# A nanobody against Lentilactobacillus acylphosphatase

The target, an acylphosphatase from Lentilactobacillus: MTLKTISINVTGIVQGVGFRYYTIKAARKLDLTGWVKNLPDGSVQIMATGPAEQLDQFSAVVKKSPAPAGKVTNFTINYLPYHTFDDFNVKY

The starting nanobody: QVQLQESGGGLVQAGGSLRLSCAASGSLDRFVIVGWYRQAPGKEREFVAGISRKGDTAYADSVKGRFTISRDNDTVYLQMNSLKPEDTAVYYCAARTRYSSTLGRNRIYWGQGTQVTVSS

The two are predicted to dock like this:
């Protein structure tokens, strides 16, 4: 298994529904680092770093929306060169 | 109060090998990832290799196939083979803790560094 960095972009009902809060909660539980950001077009971008198994679990949570009031209609994932972050926070 | 202690640096001819060690005061169990970074004169500190508690690894492209990171319960190692003058740098061990809800963050701890010099 390898340590990886991923970028996730999601669209749907993903802003104004606590999506960033629940995303951070899920990531911290899995010991991931990175950030989550609302984009001007209404989408959400996520960067996450950690072990591949935890990243797979995290991706599944995000794809089904971590927020109860949220709905993910489009999900994309890109793998990036390994990069470390200090914590998992909202990025503005 | 975590202390990281690097050892194994030194002077070596190009093509040679060195093995770096990083020991934590106490156990490595509280760290999610332990890794190595390096900083050459006039350059930014760059990632070299990392290893998770479960043994998952990552390497910078510049060292793949030459360097191997490994660990036991209390020490992380970096085996450096086929060394090149461009590998000359101060090598730092870094360890990141789990997120703590009590602290509201994780922590990253750095060692003091060990010099690796590769002469041509």
């Amino acid at each position: 298994m390898t340590l990886k960095t991923i970028s996730i972009n999601v669209t749907g009902i993903v802003q104004g529904v606590g999506f960033r809060y629940y995303t951070i909660k899920a990531a911290r539980k899995l010991d991931l680092t990175g950030w989550v950001k609302n984009l001007p077009d209404g989408s959400v971008q996520i960067m996450a770093t950690g072990p591949a198994e935890q990243l797979d679990q995290f991706s599944a949570v995000v794809k089904k929306s971590p927020a109860p009031a949220g709905k993910v209609t489009n999900f994309t994932i890109n793998y990036l060169p390994y990069h470390t972050f200090d914590d998992f926070n909202v990025k503005y | 109060q975590v202390q990281l202690q690097e050892s194994g640096g030194g002077l070596v001819q190009a093509g040679g090998s060195l093995r770096l060690s990083c020991a934590a005061s106490g156990s490595l169990d509280r760290f999610v990832i332990v890794g190595w970074y390096r900083q050459a004169p006039g350059k930014e500190r760059e990632f070299v290799a990392g290893i998770s508690r479960k043994g998952d690894t990552a390497y910078a492209d510049s060292v793949k196939g030459r360097f191997t990171i490994s660990r036991d319960n209390d020490t992380v190692y970096l085996q450096m083979n086929s060394l090149k003058p461009e590998d000359t740098a101060v090598y730092y061990c870094a360890a990141r803790t789990r997120y703590s809800s009590t602290l509201g963050r994780n922590r990253i701890y750095w060692g003091q560094g060990t010099q690796v010099t590769v002469s041509s």

The site spans the target's N-terminal M1 to L3, the region from R28 to T33, the region around E53, and a largely loop segment from Y82 to F88. It offers hydrophobic patches at L3 and Y82 and carboxylates at D31, E53, D86 and D87. Residues are numbered sequentially along each chain, not by an antibody scheme.

All structures and effects on binding here are plausible estimates from computation, not measurements. Each candidate is compared with the parent sequence, the best design up to that point.

## V32S

V32S in CDR1 is predicted to be deleterious. Valine rests against the target's D31, whereas the serine variant has no reliably modelled placement. Serine is smaller and more polar, so it may support this loop less well.

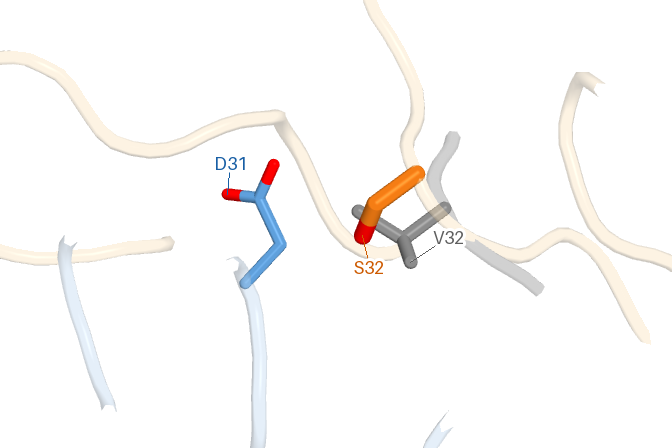
V32S beside the target's D31, with the old side chain gray, the new one orange and target residues blue. The close-ups each come from a single predicted structure, whose polar contacts are dashed; the description keeps to bonds found in a majority of the models.

## I33A, D56G and R98T

With I33A, D56G and R98T, predicted binding is weaker. In the parent sequence, I33 in CDR1 meets the target's L3, D56 in CDR2 lies along its M1 to L3, and R98 in CDR3 forms a salt bridge with its D31. All three side chains shrink and the docking becomes uncertain, but their effects cannot be separated.

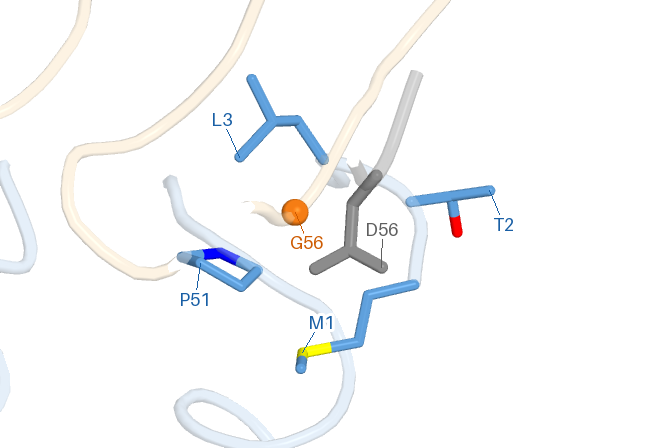
D56G with target residues M1, T2, L3 and P51.

## K54Y, D56Y and N106Y

The combination of K54Y, D56Y and N106Y is computed to be unfavorable. K54 in CDR2 pairs with the target's E53, and N106 in CDR3 hydrogen-bonds to the backbone of its D86. Tyrosine cannot supply lysine's charge and adds bulk at each position, either of which may explain why no clear binding mode emerges.

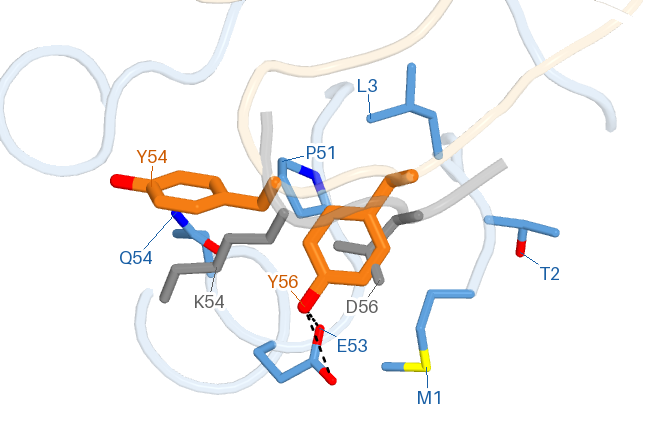
D56Y and K54Y near the target's M1 to L3, P51, E53 and Q54.

## D56I

D56I alone gives a predicted loss. Aspartate lies against the target's M1, T2 and L3, where a hydrophobic replacement might seem suitable, yet the isoleucine variant cannot be placed with confidence. Nearby nonpolar groups do not necessarily make a hydrophobic pocket.

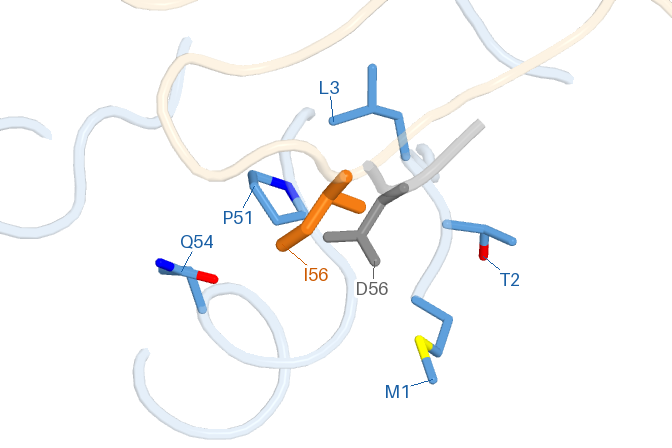
D56I with target residues M1 to L3, P51 and Q54.

## S52R, R105T and N106S

The candidate carrying S52R, R105T and N106S is expected to be a weaker binder. S52 in CDR2 only grazes the target's L3 and P51, R105 in CDR3 brushes its D87, and N106 bonds to its D86 backbone. The new complex is poorly defined. Arginine may crowd position 52, though the CDR3 substitutions could equally be responsible.

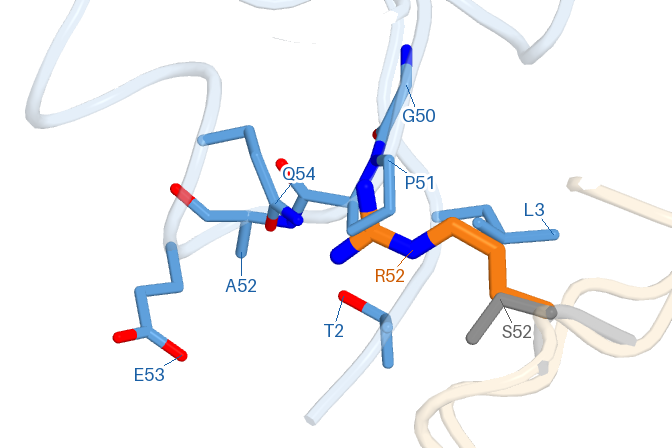
S52R, laid onto the parent's pose, near the target's T2, L3 and G50 to Q54.

## D56F, T57W and N106H

Predicted binding weakens with D56F, T57W and N106H. The parent's T57 in CDR2 makes a main-chain hydrogen bond with the main chain of the target's L3, beside the contacts of D56. Adjacent aromatic rings may disturb this close approach, but with N106 also changed and the pose unresolved, the cause stays open.

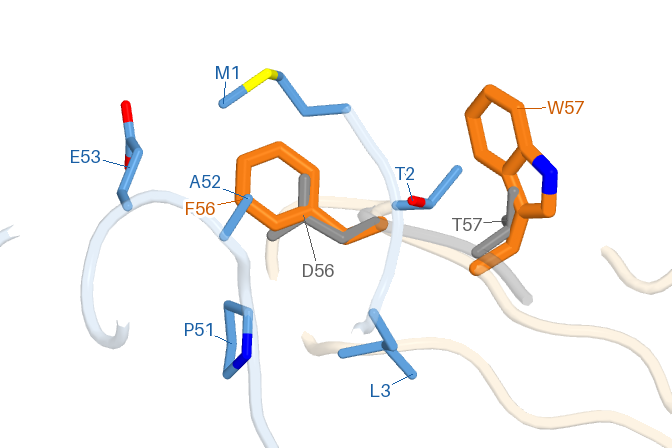
D56F and T57W near the target's M1 to L3 and P51 to E53.

## T102V, L103D and I108R

Together, T102V, L103D and I108R in CDR3 are predicted to be beneficial. None of the original residues holds a steady target contact, nor do the new V102 and D103. R108, however, forms a salt bridge with the target's D86 and a hydrogen bond to its F85 backbone.

Elsewhere, framework F47 gains contact with the target's T84 as framework Y37 loses its hydrogen bond there. Y99 in CDR3 gives up a hydrogen bond to the target's R28, but now meets its D31 and bonds to its L32 backbone. A positive charge beside an acidic loop is a plausible source of the gain, although it is not tested alone. All three substitutions enter the parent sequence.

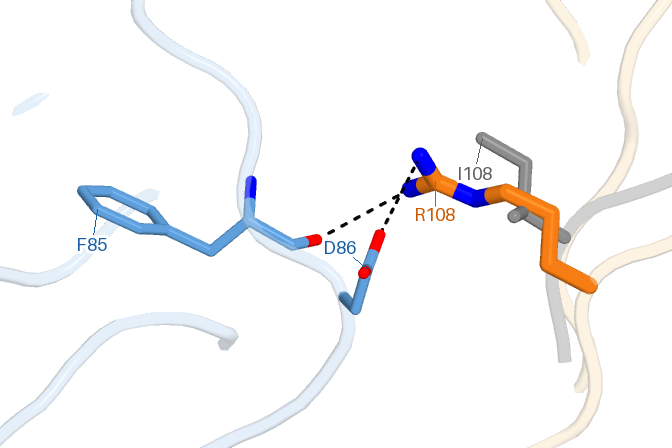
I108R with target residues F85 and D86.

## I33V, D56Y and T97E

I33V, D56Y and T97E bring a large predicted loss, with no dependable pose. Valine shortens the side chain facing the target's L3, and tyrosine enlarges the one along its N-terminus. T97 in CDR3 has no persistent target contact, but glutamate adds negative charge near an acidic surface. Any of these could contribute.

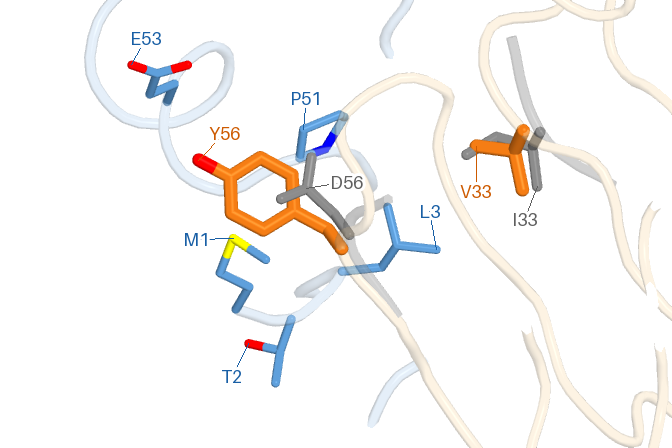
D56Y and I33V near the target's M1 to L3, P51 and E53.

## G50Q

With G50Q in CDR2, predicted binding is much stronger. Glycine makes only marginal contact with the target's L3, while glutamine reaches its Y82 and forms a hydrogen bond. The amide apparently occupies unused space and finds a polar partner there. R108 loses its bond to the target's F85 backbone, evidently an affordable cost. Q50 is carried forward.

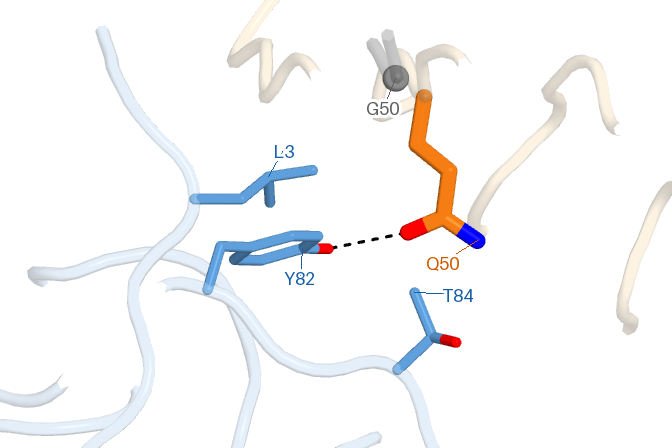
G50Q with target residues L3, Y82 and T84.

## A58F

A58F in CDR2 is computed to be strongly unfavorable. Alanine's methyl group sits against the target's L3 and Y82, and the phenylalanine variant finds no convincing fit. The likely reason is steric: the surface is hydrophobic, but there seems to be no room for a ring.

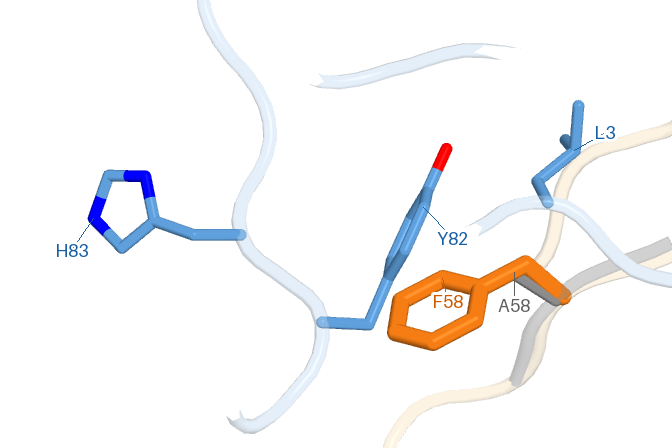
A58F, laid onto the parent's pose, near the target's L3, Y82 and H83.

## D56Y, N106P and R108I

D56Y, N106P and R108I are expected to make a far weaker binder. Isoleucine cannot keep R108's salt bridge with the target's D86, proline replaces N106's hydrogen-bonding side chain and constrains CDR3, and tyrosine again adds bulk at position 56. The modelled docking is unreliable, and no single substitution can be blamed.

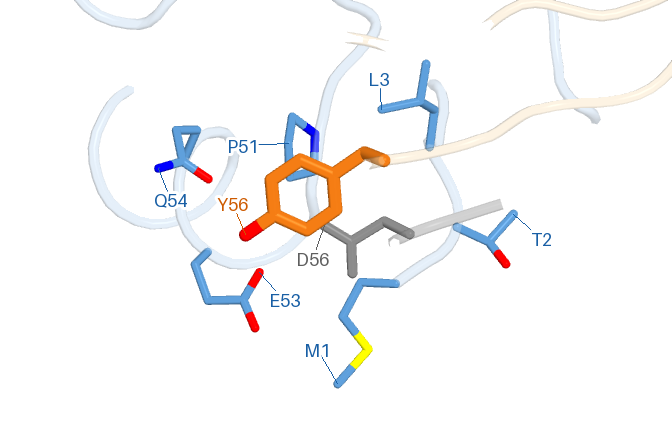
D56Y near the target's M1 to L3, P51, E53 and Q54.

## L28I, N106T and R108K

L28I, N106T and R108K yield a predicted gain. Position 28 in CDR1 has no steady target contact before or after. T106 trades asparagine's bond to the target's D86 backbone for packing against its D87, and K108 preserves the salt bridge with D86. The binder's R96 in CDR3 also gains a hydrogen bond to the target's D31 backbone.

Asparagine is thus dispensable at 106, and either basic residue can serve at 108. The individual contributions are unknown, and all three substitutions join the parent sequence.

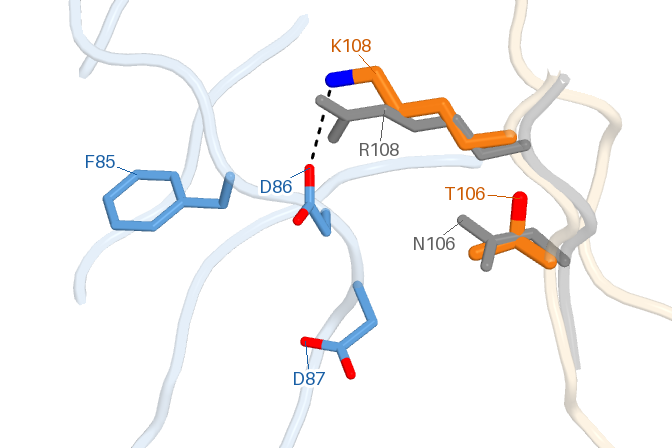
N106T and R108K with target residues F85, D86 and D87.

## V32S, D56I and G104S

The set V32S, D56I and G104S is predicted to be highly deleterious. V32 now only brushes the target's D31, while G104 in CDR3 hydrogen-bonds through its backbone to the target's R28. Serine could restrict a conformation that glycine allows. However, the pose is uncertain, and the other two substitutions have each already given a predicted loss.

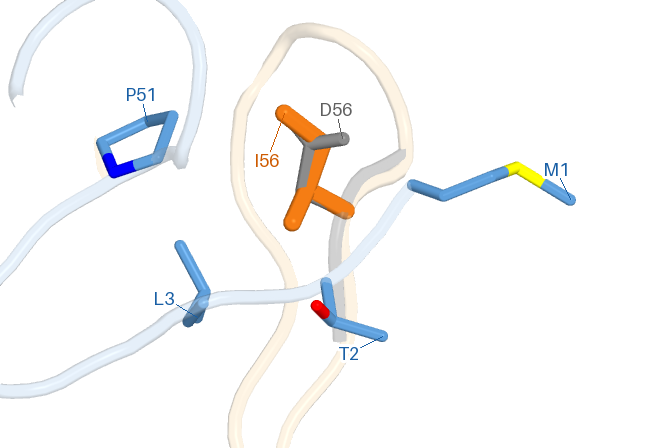
D56I, laid onto the parent's pose, near the target's M1 to L3 and P51.

## D56P, R96K and Y99F

Predicted binding is far weaker with D56P, R96K and Y99F. R96 bonds to the target's D31 backbone and rests on its T33. Y99 lies among the target's R28, D31 and D87, with hydrogen bonds that include the backbones of L32 and F88.

Phenylalanine lacks the hydroxyl, lysine has fewer donor groups than arginine, and proline may distort CDR2. Without a trustworthy pose, these explanations cannot be told apart.

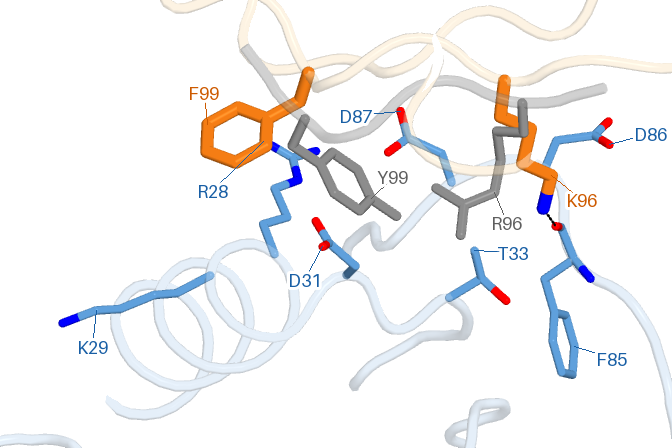
Y99F and R96K near the target's R28, K29, D31, T33 and F85 to D87.

## D56I in the current parent

Tried alone again, D56I gives a large predicted loss. Isoleucine touches the same target residues as aspartate, M1 to L3, and the binder's V32 even gains firmer contact with the target's D31. The contacts do not explain the result. Aspartate may help shape the CDR2 turn or suit a partly solvated position.

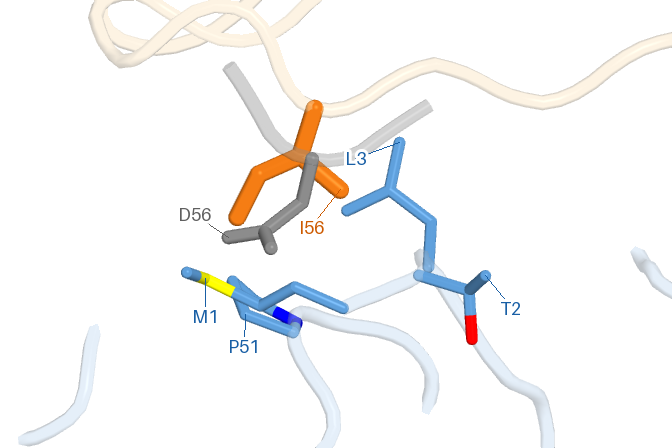
D56I with target residues M1, T2, L3 and P51.

## R98P

R98P is predicted to be roughly neutral. Although R98 forms a salt bridge with the target's D31 in the starting design, it only skims that residue in this parent, as does proline. Its charge appears to matter little by this stage. The parent sequence keeps arginine.

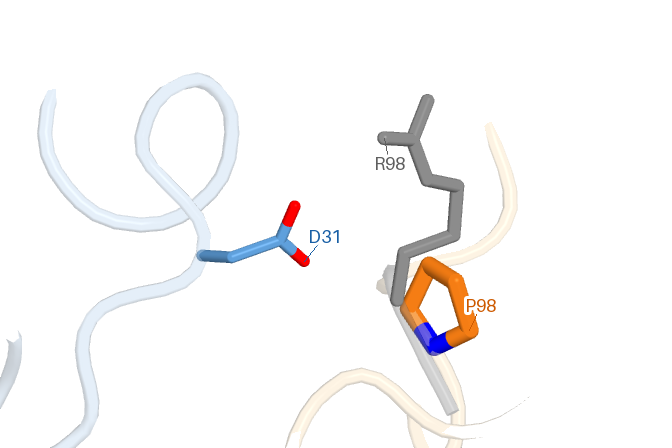
R98P beside the target's D31.

## D56I, G104S and K108R

D56I, G104S and K108R are computed to be very unfavorable, leaving the complex ill defined. They alter the residues contacting the target's N-terminus, R28 and D86, respectively. Arginine has already paired with D86 in an earlier parent, and D56I alone could account for the loss, so little is learned about G104S.

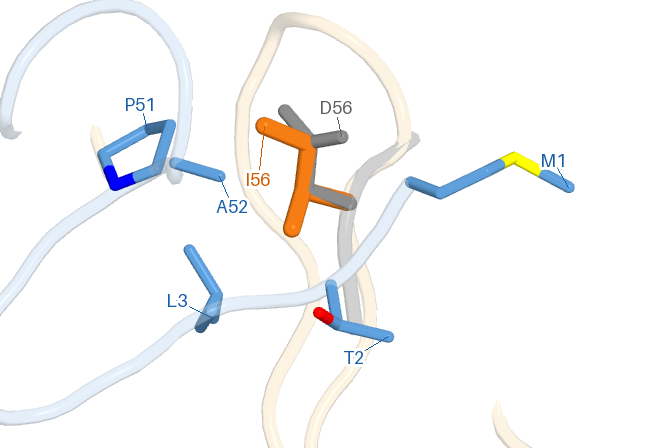
D56I, laid onto the parent's pose, near the target's M1 to L3, P51 and A52.

## V32S in the current parent

V32S alone is expected to give a much weaker binder. Serine actually sits closer against the target's D31 than valine does, but CDR3 contacts shift. R96 moves its hydrogen bond from the target's D31 backbone to that of D86. Y99 loses its packing on the target's D31 and its bond to the L32 backbone, and gains contact with K29. Valine's role may therefore be to hold the neighboring loop in position.

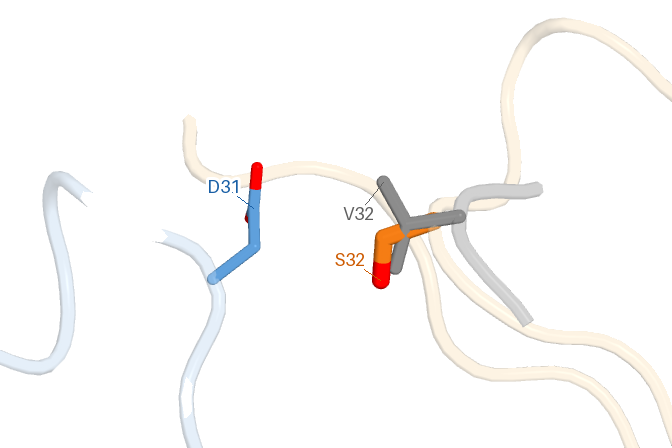
V32S beside the target's D31.

## The resulting design

The best design overall: QVQLQESGGGLVQAGGSLRLSCAASGSIDRFVIVGWYRQAPGKEREFVAQISRKGDTAYADSVKGRFTISRDNDTVYLQMNSLKPEDTAVYYCAARTRYSSVDGRTRKYWGQGTQVTVSS

It carries L28I, G50Q, T102V, L103D, N106T and I108K relative to the start. Its predicted binding is much stronger, and its interface is modelled with confidence.

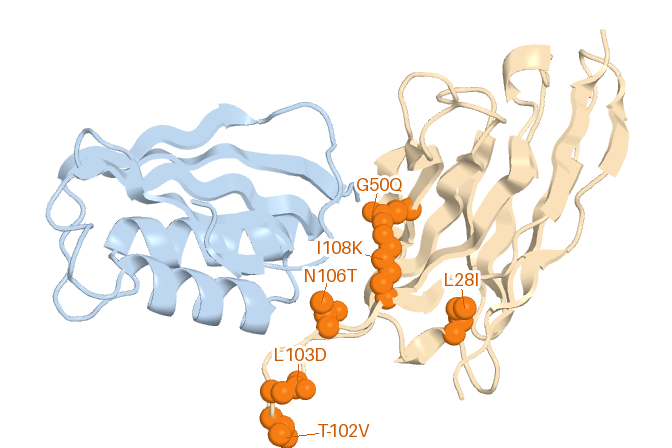
The final complex, with the target pale blue, the binder pale orange and side chains that differ from the start as orange spheres.

## What the predictions favor at this site

Around the target's N-terminus and Y82, the predictions favor a close fit. The binder's I33 and F47 supply hydrophobic contact, T57 pairs backbone to backbone, and position 58 does better with alanine than with a bulky ring. Glutamine at 50, bonded to the target's Y82, gives the clearest predicted gain from a single substitution.

Across the target's R28 to T33 and D86 to F88, the favored design uses R96 and Y99 for packing and hydrogen bonds to the backbone, G104 for a main-chain bond, T106 for compact packing, and a positive charge at 108 opposite the target's D86. These preferences are less certain because the positions change only in combinations.

The predictions argue against serine at 32, phenylalanine at 58 and replacing D56. Every candidate altering D56 fares worse, although only isoleucine is tested alone. Position 98, by contrast, tolerates even proline.